Student: The target is a CoA-binding domain-containing protein: MATTDEVVEQILNTYDTITVVGASANPSKAAHDVPAFMQERGWRIIPVNPHSDEIVGEKVHRTLADVPEQVGLVDVFRPSADTPEIARQAVAAGATALWLQLGIASDEARAIAEEAGLLYVEDRCLIIEQRRTGIVVTGR

The starting antibody Fv, numbered sequentially along each chain, is: VH: EVQLVQSGAEVKKPGSSVKVSCKASGYTFTDYNIHWVRQAPGQGLEWIGEIATYNGRTKYNQKFKDRATLTVDKSTSTAYMELSSLRSEDTAVYYCAREFYNDYGFALDVWGQGTLVTVSS VL: DIQMTQSPSSVSASVGDRVTITCKASQSVLSWLAWYQQKPGKSPKLLIYKGNNLGSGVPSRFSDSGSGTDFTLTISSLQPEDFATYFCQQLFHAPWTFGGGTKVEIK

A model of the two together, with the target as the first chain:
Amino acid sequence: MATTDEVVEQILNTYDTITVVGASANPSKAAHDVPAFMQERGWRIIPVNPHSDEIVGEKVHRTLADVPEQVGLVDVFRPSADTPEIARQAVAAGATALWLQLGIASDEARAIAEEAGLLYVEDRCLIIEQRRTGIVVTGR
Amino acid sequence: EVQLVQSGAEVKKPGSSVKVSCKASGYTFTDYNIHWVRQAPGQGLEWIGEIATYNGRTKYNQKFKDRATLTVDKSTSTAYMELSSLRSEDTAVYYCAREFYNDYGFALDVWGQGTLVTVSS
Amino acid sequence: DIQMTQSPSSVSASVGDRVTITCKASQSVLSWLAWYQQKPGKSPKLLIYKGNNLGSGVPSRFSDSGSGTDFTLTISSLQPEDFATYFCQQLFHAPWTFGGGTKVEIK
């Protein structure tokens, strides 16, 4: 029913916190740059990564289940083949939106997320969509 | 061919306003943001602000926030910049520029030809 | 606001020379920097954006290096059409400020 652009706008307007699965400490990677860019514009970043201790100045959690607060928007920087399991983990964590970054898409991940009632976007970059829409984190 | 065509040069008195137009062609206007940048004679480039052509959201350089107004008309694929309370130091060439973006970043890839605004008594 | 300081303000060079231009940010902009070329009476033209991504139709003799606060534009072998003024712009934190420019002149 809702177009992809409508879901994108809803996500950017709804969430002030982004839980990033596959976040990277390497500044040459999109999995670092996208979180850093969004953080500079007021979004709070919760990095999830099996190895690093700190990414973009935030404590890194090993898994989604380890995040000690309500998970809303899950943003994914992992190969498409990994994303169905990540979708299951996002649902189990109580997430309400799942966003697969540019170049990452999965019909199975979509089915899992949408059947559980999550907002779903794939193959889109958060930076590109924030720049295109001009949507900012407002005082909430 | 992607083009931004701006309105012609203007001569204005201090205290008045100017509205510069920027007509886009050769691409889908609402897909790309428009920035406004000025260049005083013999000087560098100064960012004024931007407008998201998709929904009309604006961001301004704080220096211009009280005097600049950016708008778009989607039906004519045209962006506008209005600058009020003009002073002699506002004499400059005013450019519109399209923001493009991809998976690596964003920048200003297509620029209008510029509009000279001269403010003198 | 992030201040962008370019140096030198001008450089005299011959065709074939390697030319370097620096741009220093007052605080880190990570890799969010663009370079523009402007010839007299013309609009700026995008050369390089974020890291070392060339704009459309820009020859490979143009390159960028650096991150954080210190960036360098290099023209590996200066050509007659490269005599122009060059500007950096940071694109990390609004306002998207420009450097003061570097004029590359014929020696």
């Amino acid at each position: 029913m809702a177009t992809t652009d409508e879901v994108v706008e809803q996500i950017l307007n709804t969430y002030d916190t982004i839980t990033v699965v596959g976040a990277s400490a390497n500044p040459s990677k999109a999995a670092h740059d996208v979180p850093a860019f969004m953080q500079e514009r007021g979004w709070r970043i919760i990095p999830v990564n099996p190895h690093s201790d700190e990414i973009v100045g935030e404590k890194v959690h090993r898994t989604l289940a380890d995040v000690p607060e309500q998970v809303g928007l899950v943003d994914v920087f992992r190969p498409s083949a990994d994303t169905p399991e990540i979708a299951r983990q996002a649902v189990a964590a109580g997430a309400t939106a799942l966003w697969l970054q540019l170049g990452i898409a999965s019909d199975e991940a979509r089915a899992i997320a949408e059947e559980a009632g999550l907002l779903y976007v794939e193959d889109r970059c958060l930076i590109i969509e924030q720049r295109r829409t001009g949507i900012v984190v407002t005082g909430r | 061919e992607v083009q931004l065509v701006q309105s012609g040069a203007e001569v204005k008195k201090p205290g008045s306003s100017v509205k510069v137009s920027c007509k886009a062609s050769g691409y889908t206007f609402t897909d790309y943001n428009i920035h406004w940048v000025r260049q005083a004679p013999g000087q560098g480039l100064e960012w004024i602000g931007e407008i998201a052509t998709y929904n009309g959201r604006t961001k301004y350089n704080q220096k211009f926030k009280d005097r600049a107004t950016l708008t778009v008309d989607k039906s004519t694929s045209t962006a506008y910049m209005e600058l009020s309370s003009l002073r002699s130091e506002d004499t400059a060439v005013y450019y519109c520029a399209r923001e493009f973006y991809n998976d690596y970043g964003f920048a200003l890839d297509v620029w209008g030809q510029g509009t000279l605004v001269t403010v003198s008594s | 606001d992030i201040q962008m300081t370019q140096s030198p303000s001008s450089v005299s060079a011959s065709v074939g020379d390697r030319v370097t231009i620096t741009c220093k940010a007052s605080q880190s902009v990570l890799s969010w920097l663009a370079w523009y070329q402007q010839k007299p009476g013309k609009s700026p033209k995008l050369l390089i954006y974020k890291g070392n991504n060339l704009g459309s139709g820009v020859p490979s003799r143009f390159s960028d290096s650096g991150s954080g606060t210190d960036f360098t534009l290099t023209i590996s072998s200066l050509q007659p059409e490269d005599f122009a003024t060059y500007f950096c712009q940071q694109l990390f934190h609004a306002p998207w400020t420009f450097g003061g420019g570097t004029k590359v002149e014929i020696k």

Tutor: The structures and binding changes here are a computational model's predictions, not experimental observations.

Student: Is the antibody a worse binder after light W96I than at the start?

Tutor: No, it is predicted to bind better. In CDR-L3, light W96 rests against target R41, whereas the smaller isoleucine has no lasting contact with the target. Meanwhile, light F92 gains contact with target A36 and F37, so removing the bulky ring may let the loop settle closer to that helix. The edit is kept.

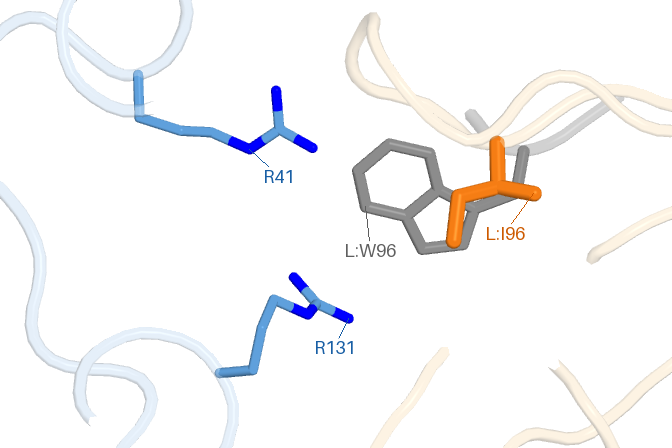
Light W96I is shown with target R41 and R131, the old side chain in gray, the new one in orange and the target's residues in blue. These views use one predicted model apiece and draw its polar contacts as dashes; a bond that most other predictions lack is treated as absent in the text.

Student: Real talk, is heavy R57N + heavy Y101W bad news for binding?

Tutor: No, good news: predicted binding rises. In CDR-H2, heavy R57 lies against target G134 and I135. Asparagine keeps the G134 contact and hydrogen-bonds to the backbone of target T133. In CDR-H3, heavy Y101 touches target I128, and the broader tryptophan also reaches target R131 and R132. Either change could help, and both carry forward.

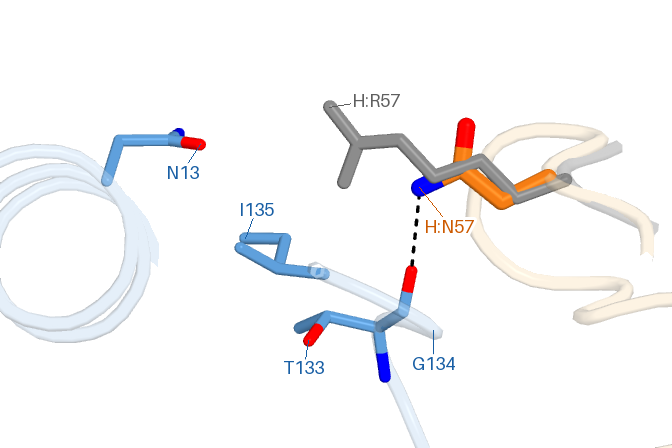
Heavy R57N is shown with target T133, G134 and I135.

Student: Will light H93Y let the antibody engage the target more strongly?

Tutor: No, about as strongly as the best design so far, in the model. Light H93, in CDR-L3, both touches and hydrogen-bonds to target E40. Tyrosine keeps the contact without the bond, and a hydrogen bond from the light L91 backbone to target R41 also goes. Neither bond seems essential, but with no gain, histidine stays.

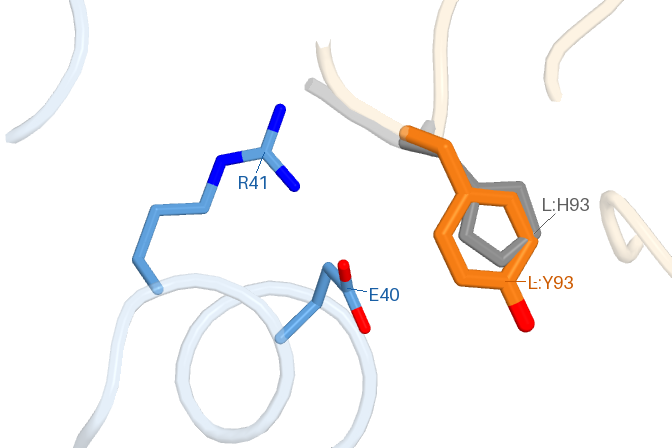
Light H93Y is shown with target E40 and R41.

Student: Does light F92I raise, lower or preserve binding?

Tutor: It lowers predicted binding sharply. The light F92 ring lies across target A36, F37 and E40. Isoleucine retains the backbone hydrogen bond to target R41 but no longer reaches A36, and the light L91 bond is lost too. Since that bond went without evident cost in the previous trial, the likelier cause is that a short, branched side chain covers this helix less well than a flat ring. Phenylalanine stays.

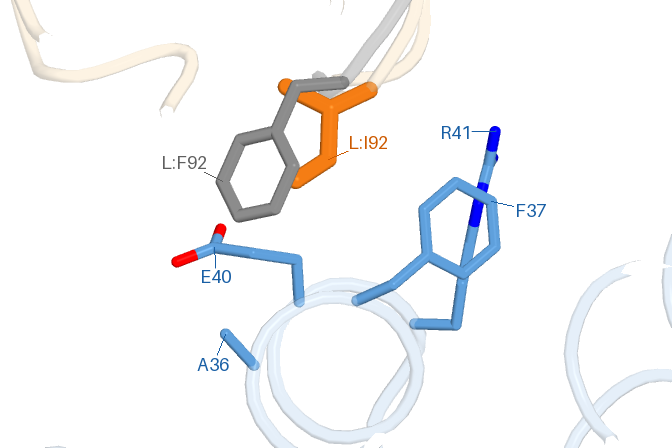
Light F92I is shown with target A36, F37, E40 and R41.

Student: Is the antibody a worse binder after light H93R than the best design so far?

Tutor: No, it is predicted to bind about the same. Arginine stays against target E40 and replaces histidine's hydrogen bond with a salt bridge, while the light L91 backbone bond disappears. Pairing opposite charges may gain little here because both must give up some contact with water. The edit is not kept.

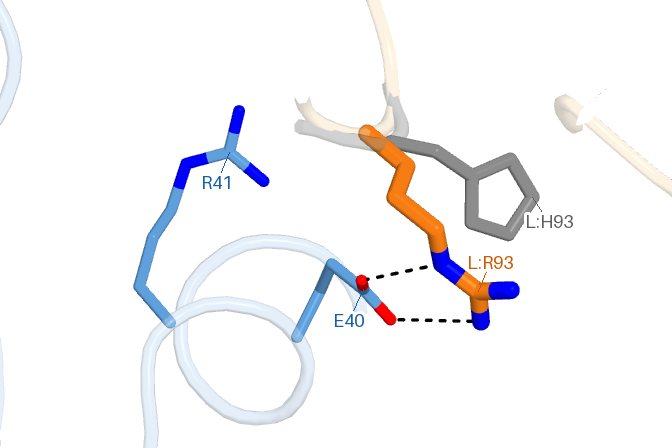
Light H93R is shown with target E40 and R41.

Student: Is heavy D103S + light F92P bad news for binding?

Tutor: Yes, predicted binding suffers badly. Heavy D103, in CDR-H3, leans on target L102, while serine only grazes target L102 and I128. Proline at light 92 keeps the backbone bond to target R41 but loses all the ring's packing. Heavy K59 also ends up near target R41, positive charge against positive charge. The missing ring is a plausible cause, given light F92I, though the blame cannot be divided. Both edits are dropped.

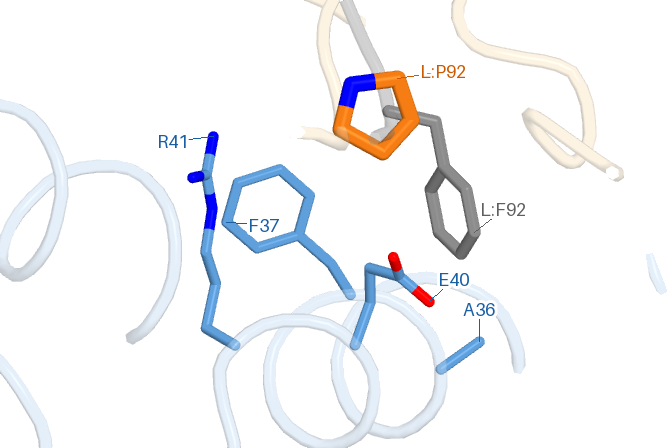
Light F92P is shown with target A36, F37, E40 and R41.

Student: Will light L91Q let the antibody engage the target more strongly?

Tutor: No, it is expected to engage about as strongly. This CDR-L3 residue hydrogen-bonds to target R41 through its backbone, whether it is leucine or glutamine, which probably explains why the swap matters little. Leucine stays.

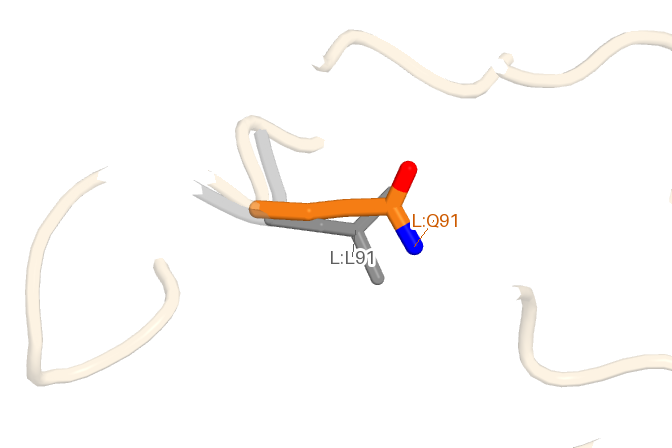
Light L91Q is shown, with no target residue close enough to be drawn.

Student: Tell me whether heavy G105T + light A94T raises, lowers or preserves binding.

Tutor: It raises predicted binding. Heavy G105, in CDR-H3, has no stable target contact, and threonine only brushes target I128. Light 94, in CDR-L3, just grazes target R41 before and after. The larger change is nearby: heavy Y104 now lies against target A30 and D33 and hydrogen-bonds to D33, while heavy D103 leaves target L102. Replacing a flexible glycine may reshape CDR-H3, but this trial isolates neither edit. Both join the best design so far.

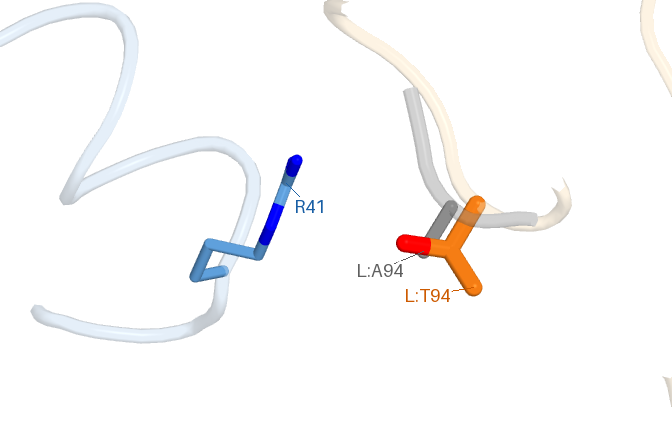
Light A94T is shown with target R41.

Student: Is the antibody a worse binder after heavy E99W + light H93Y?

Tutor: Yes, it is predicted to bind far worse. Heavy E99, in CDR-H3, forms a salt bridge with target R131. Tryptophan touches that arginine but cannot balance its charge. Heavy W101 also loses contact with target R131 and R132, and heavy Y104 loses its bond to target D33. Light Y93 again gives up the bond to target E40, but that edit was neutral alone in an earlier design, so suspicion falls on replacing the acid with a bulky ring. Neither edit is kept.

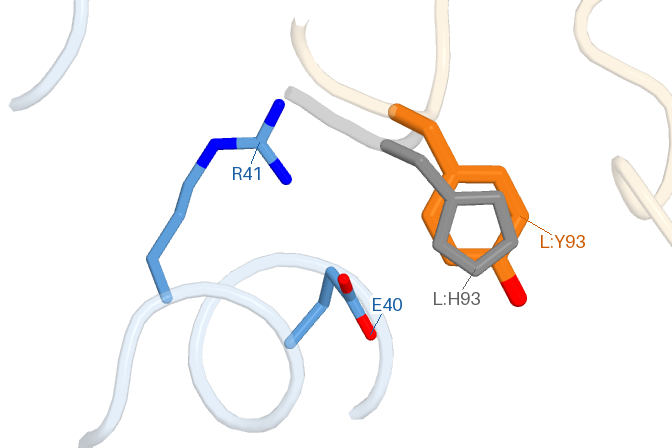
Light H93Y is shown with target E40 and R41.

Student: Real talk, is heavy F106Q bad news for binding?

Tutor: Yes, binding suffers in the model. Heavy F106, in CDR-H3, nestles against target F37, I127 and R131. Glutamine keeps only the R131 contact, and the light L91 backbone bond goes too. A polar amide is probably a poor partner for the hydrophobic patch formed by target F37 and I127. Phenylalanine stays.

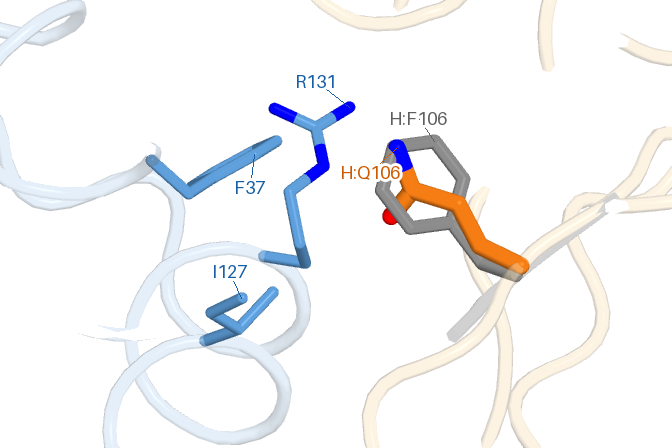
Heavy F106Q is shown with target F37, I127 and R131.

Student: Will light W32V + light F92D let the antibody engage the target more strongly?

Tutor: No, far less strongly, by prediction. Light W32, in CDR-L1, covers target F37 and I127, and valine has no steady hold on either. Aspartate at light 92 keeps only the backbone bond to target R41, and its charge may be unwelcome near target E40. Heavy Y104 also shifts from target D33 to L102 and C125. Lost aromatic packing is the likely cause, though each edit's share is unknown. Both are dropped.

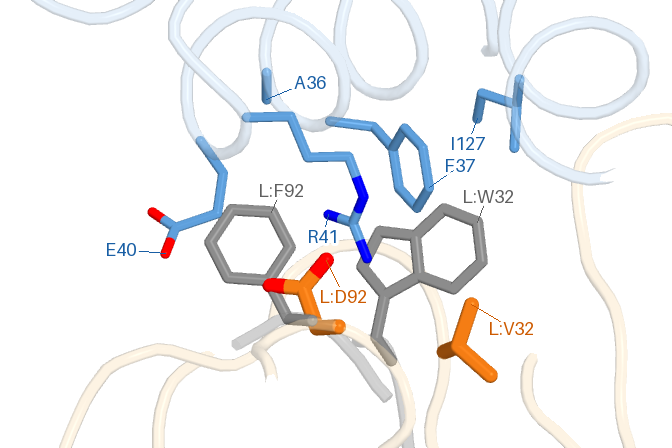
Light W32V + light F92D is shown with target A36, F37, E40, R41 and I127.

Student: Does heavy W101Y + light T94A raise, lower or preserve binding?

Tutor: It preserves predicted binding. Both edits restore starting residues. Tyrosine at heavy 101 now reaches target I128, R131 and R132 just as tryptophan does, and alanine at light 94 skims target R41 as threonine does. This hints that heavy R57N and heavy G105T mattered more in their respective pairs, although the reversions could be offsetting each other. The best design so far keeps heavy W101 and light T94.

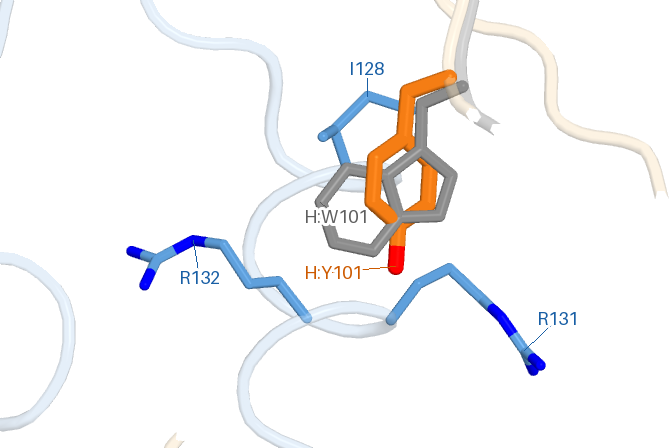
Heavy W101Y is shown with target I128, R131 and R132.

Student: Is the antibody a worse binder after heavy F106L + light T94V?

Tutor: Yes, it is predicted to bind worse. Leucine at heavy 106 still meets target R131 but loses target F37 and I127, as glutamine did. Valine at light 94 makes fuller contact with target R41, while heavy Y104 leaves target D33 for F77 and L102. The pairing limits what we can infer, but hydrophobicity alone seems insufficient at heavy 106 without the ring's reach. Neither edit is kept.

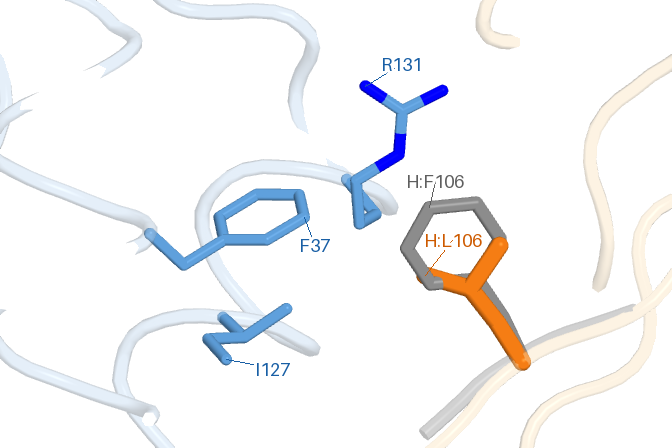
Heavy F106L is shown with target F37, I127 and R131.

Student: Is light T94I bad news for binding?

Tutor: No, the prediction is neutral news. Isoleucine sits against target R41, which threonine only grazes, but the added contact brings no clear benefit. Threonine stays.

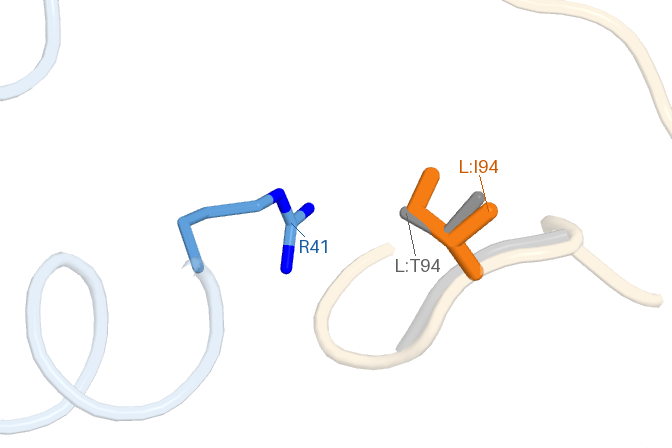
Light T94I is shown with target R41.

Student: Which design comes out best overall?

Tutor: The one carrying heavy R57N + heavy Y101W + heavy G105T + light A94T + light W96I. It is predicted to bind far better than the start, and its interface is modelled with confidence. Its sequence is: VH: EVQLVQSGAEVKKPGSSVKVSCKASGYTFTDYNIHWVRQAPGQGLEWIGEIATYNGNTKYNQKFKDRATLTVDKSTSTAYMELSSLRSEDTAVYYCAREFWNDYTFALDVWGQGTLVTVSS VL: DIQMTQSPSSVSASVGDRVTITCKASQSVLSWLAWYQQKPGKSPKLLIYKGNNLGSGVPSRFSDSGSGTDFTLTISSLQPEDFATYFCQQLFHTPITFGGGTKVEIK

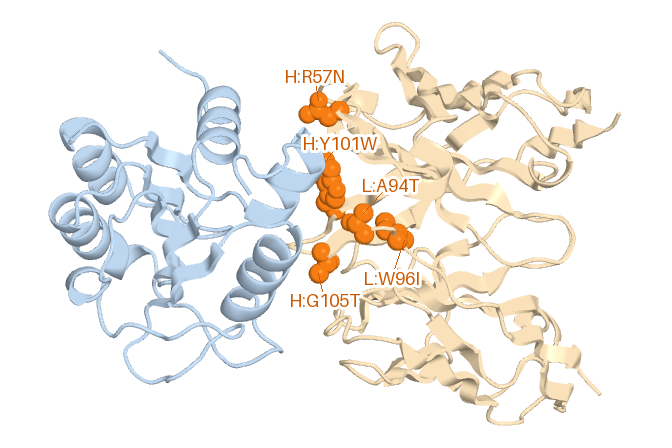
The whole final complex is shown with the target in pale blue, the antibody in pale orange and the side chains that differ from the start as orange spheres.

Student: So what does this target want from a binder?

Tutor: The predictions favor aromatic rings around target F37. Light F92 covers the helix at target A36, F37 and E40, while heavy F106 and light W32 span target F37 and I127. Single edits support both phenylalanines, whereas the case for light W32 rests on its contacts and a paired edit.

They also favor acids beside target R131, supplied by heavy E99 and the unedited heavy E50, with tryptophan or tyrosine at heavy 101 alongside. Around this core, the favored design has polar partners: heavy N33 for the backbone of target R131, heavy N55 and N57 for that of target T133, heavy Y54 for target E9, and heavy Y104 and light K50 for target D33. Isoleucine is preferred to tryptophan at light 96, and threonine at heavy 105 may help, both apparently by positioning their neighbors.

Light 91, 93 and 94 appear tolerant, and an added salt bridge or extra packing there brings no predicted gain. What the predictions disfavor is trading the central rings for smaller or polar side chains, and probably putting bulk in place of the acid at heavy 99.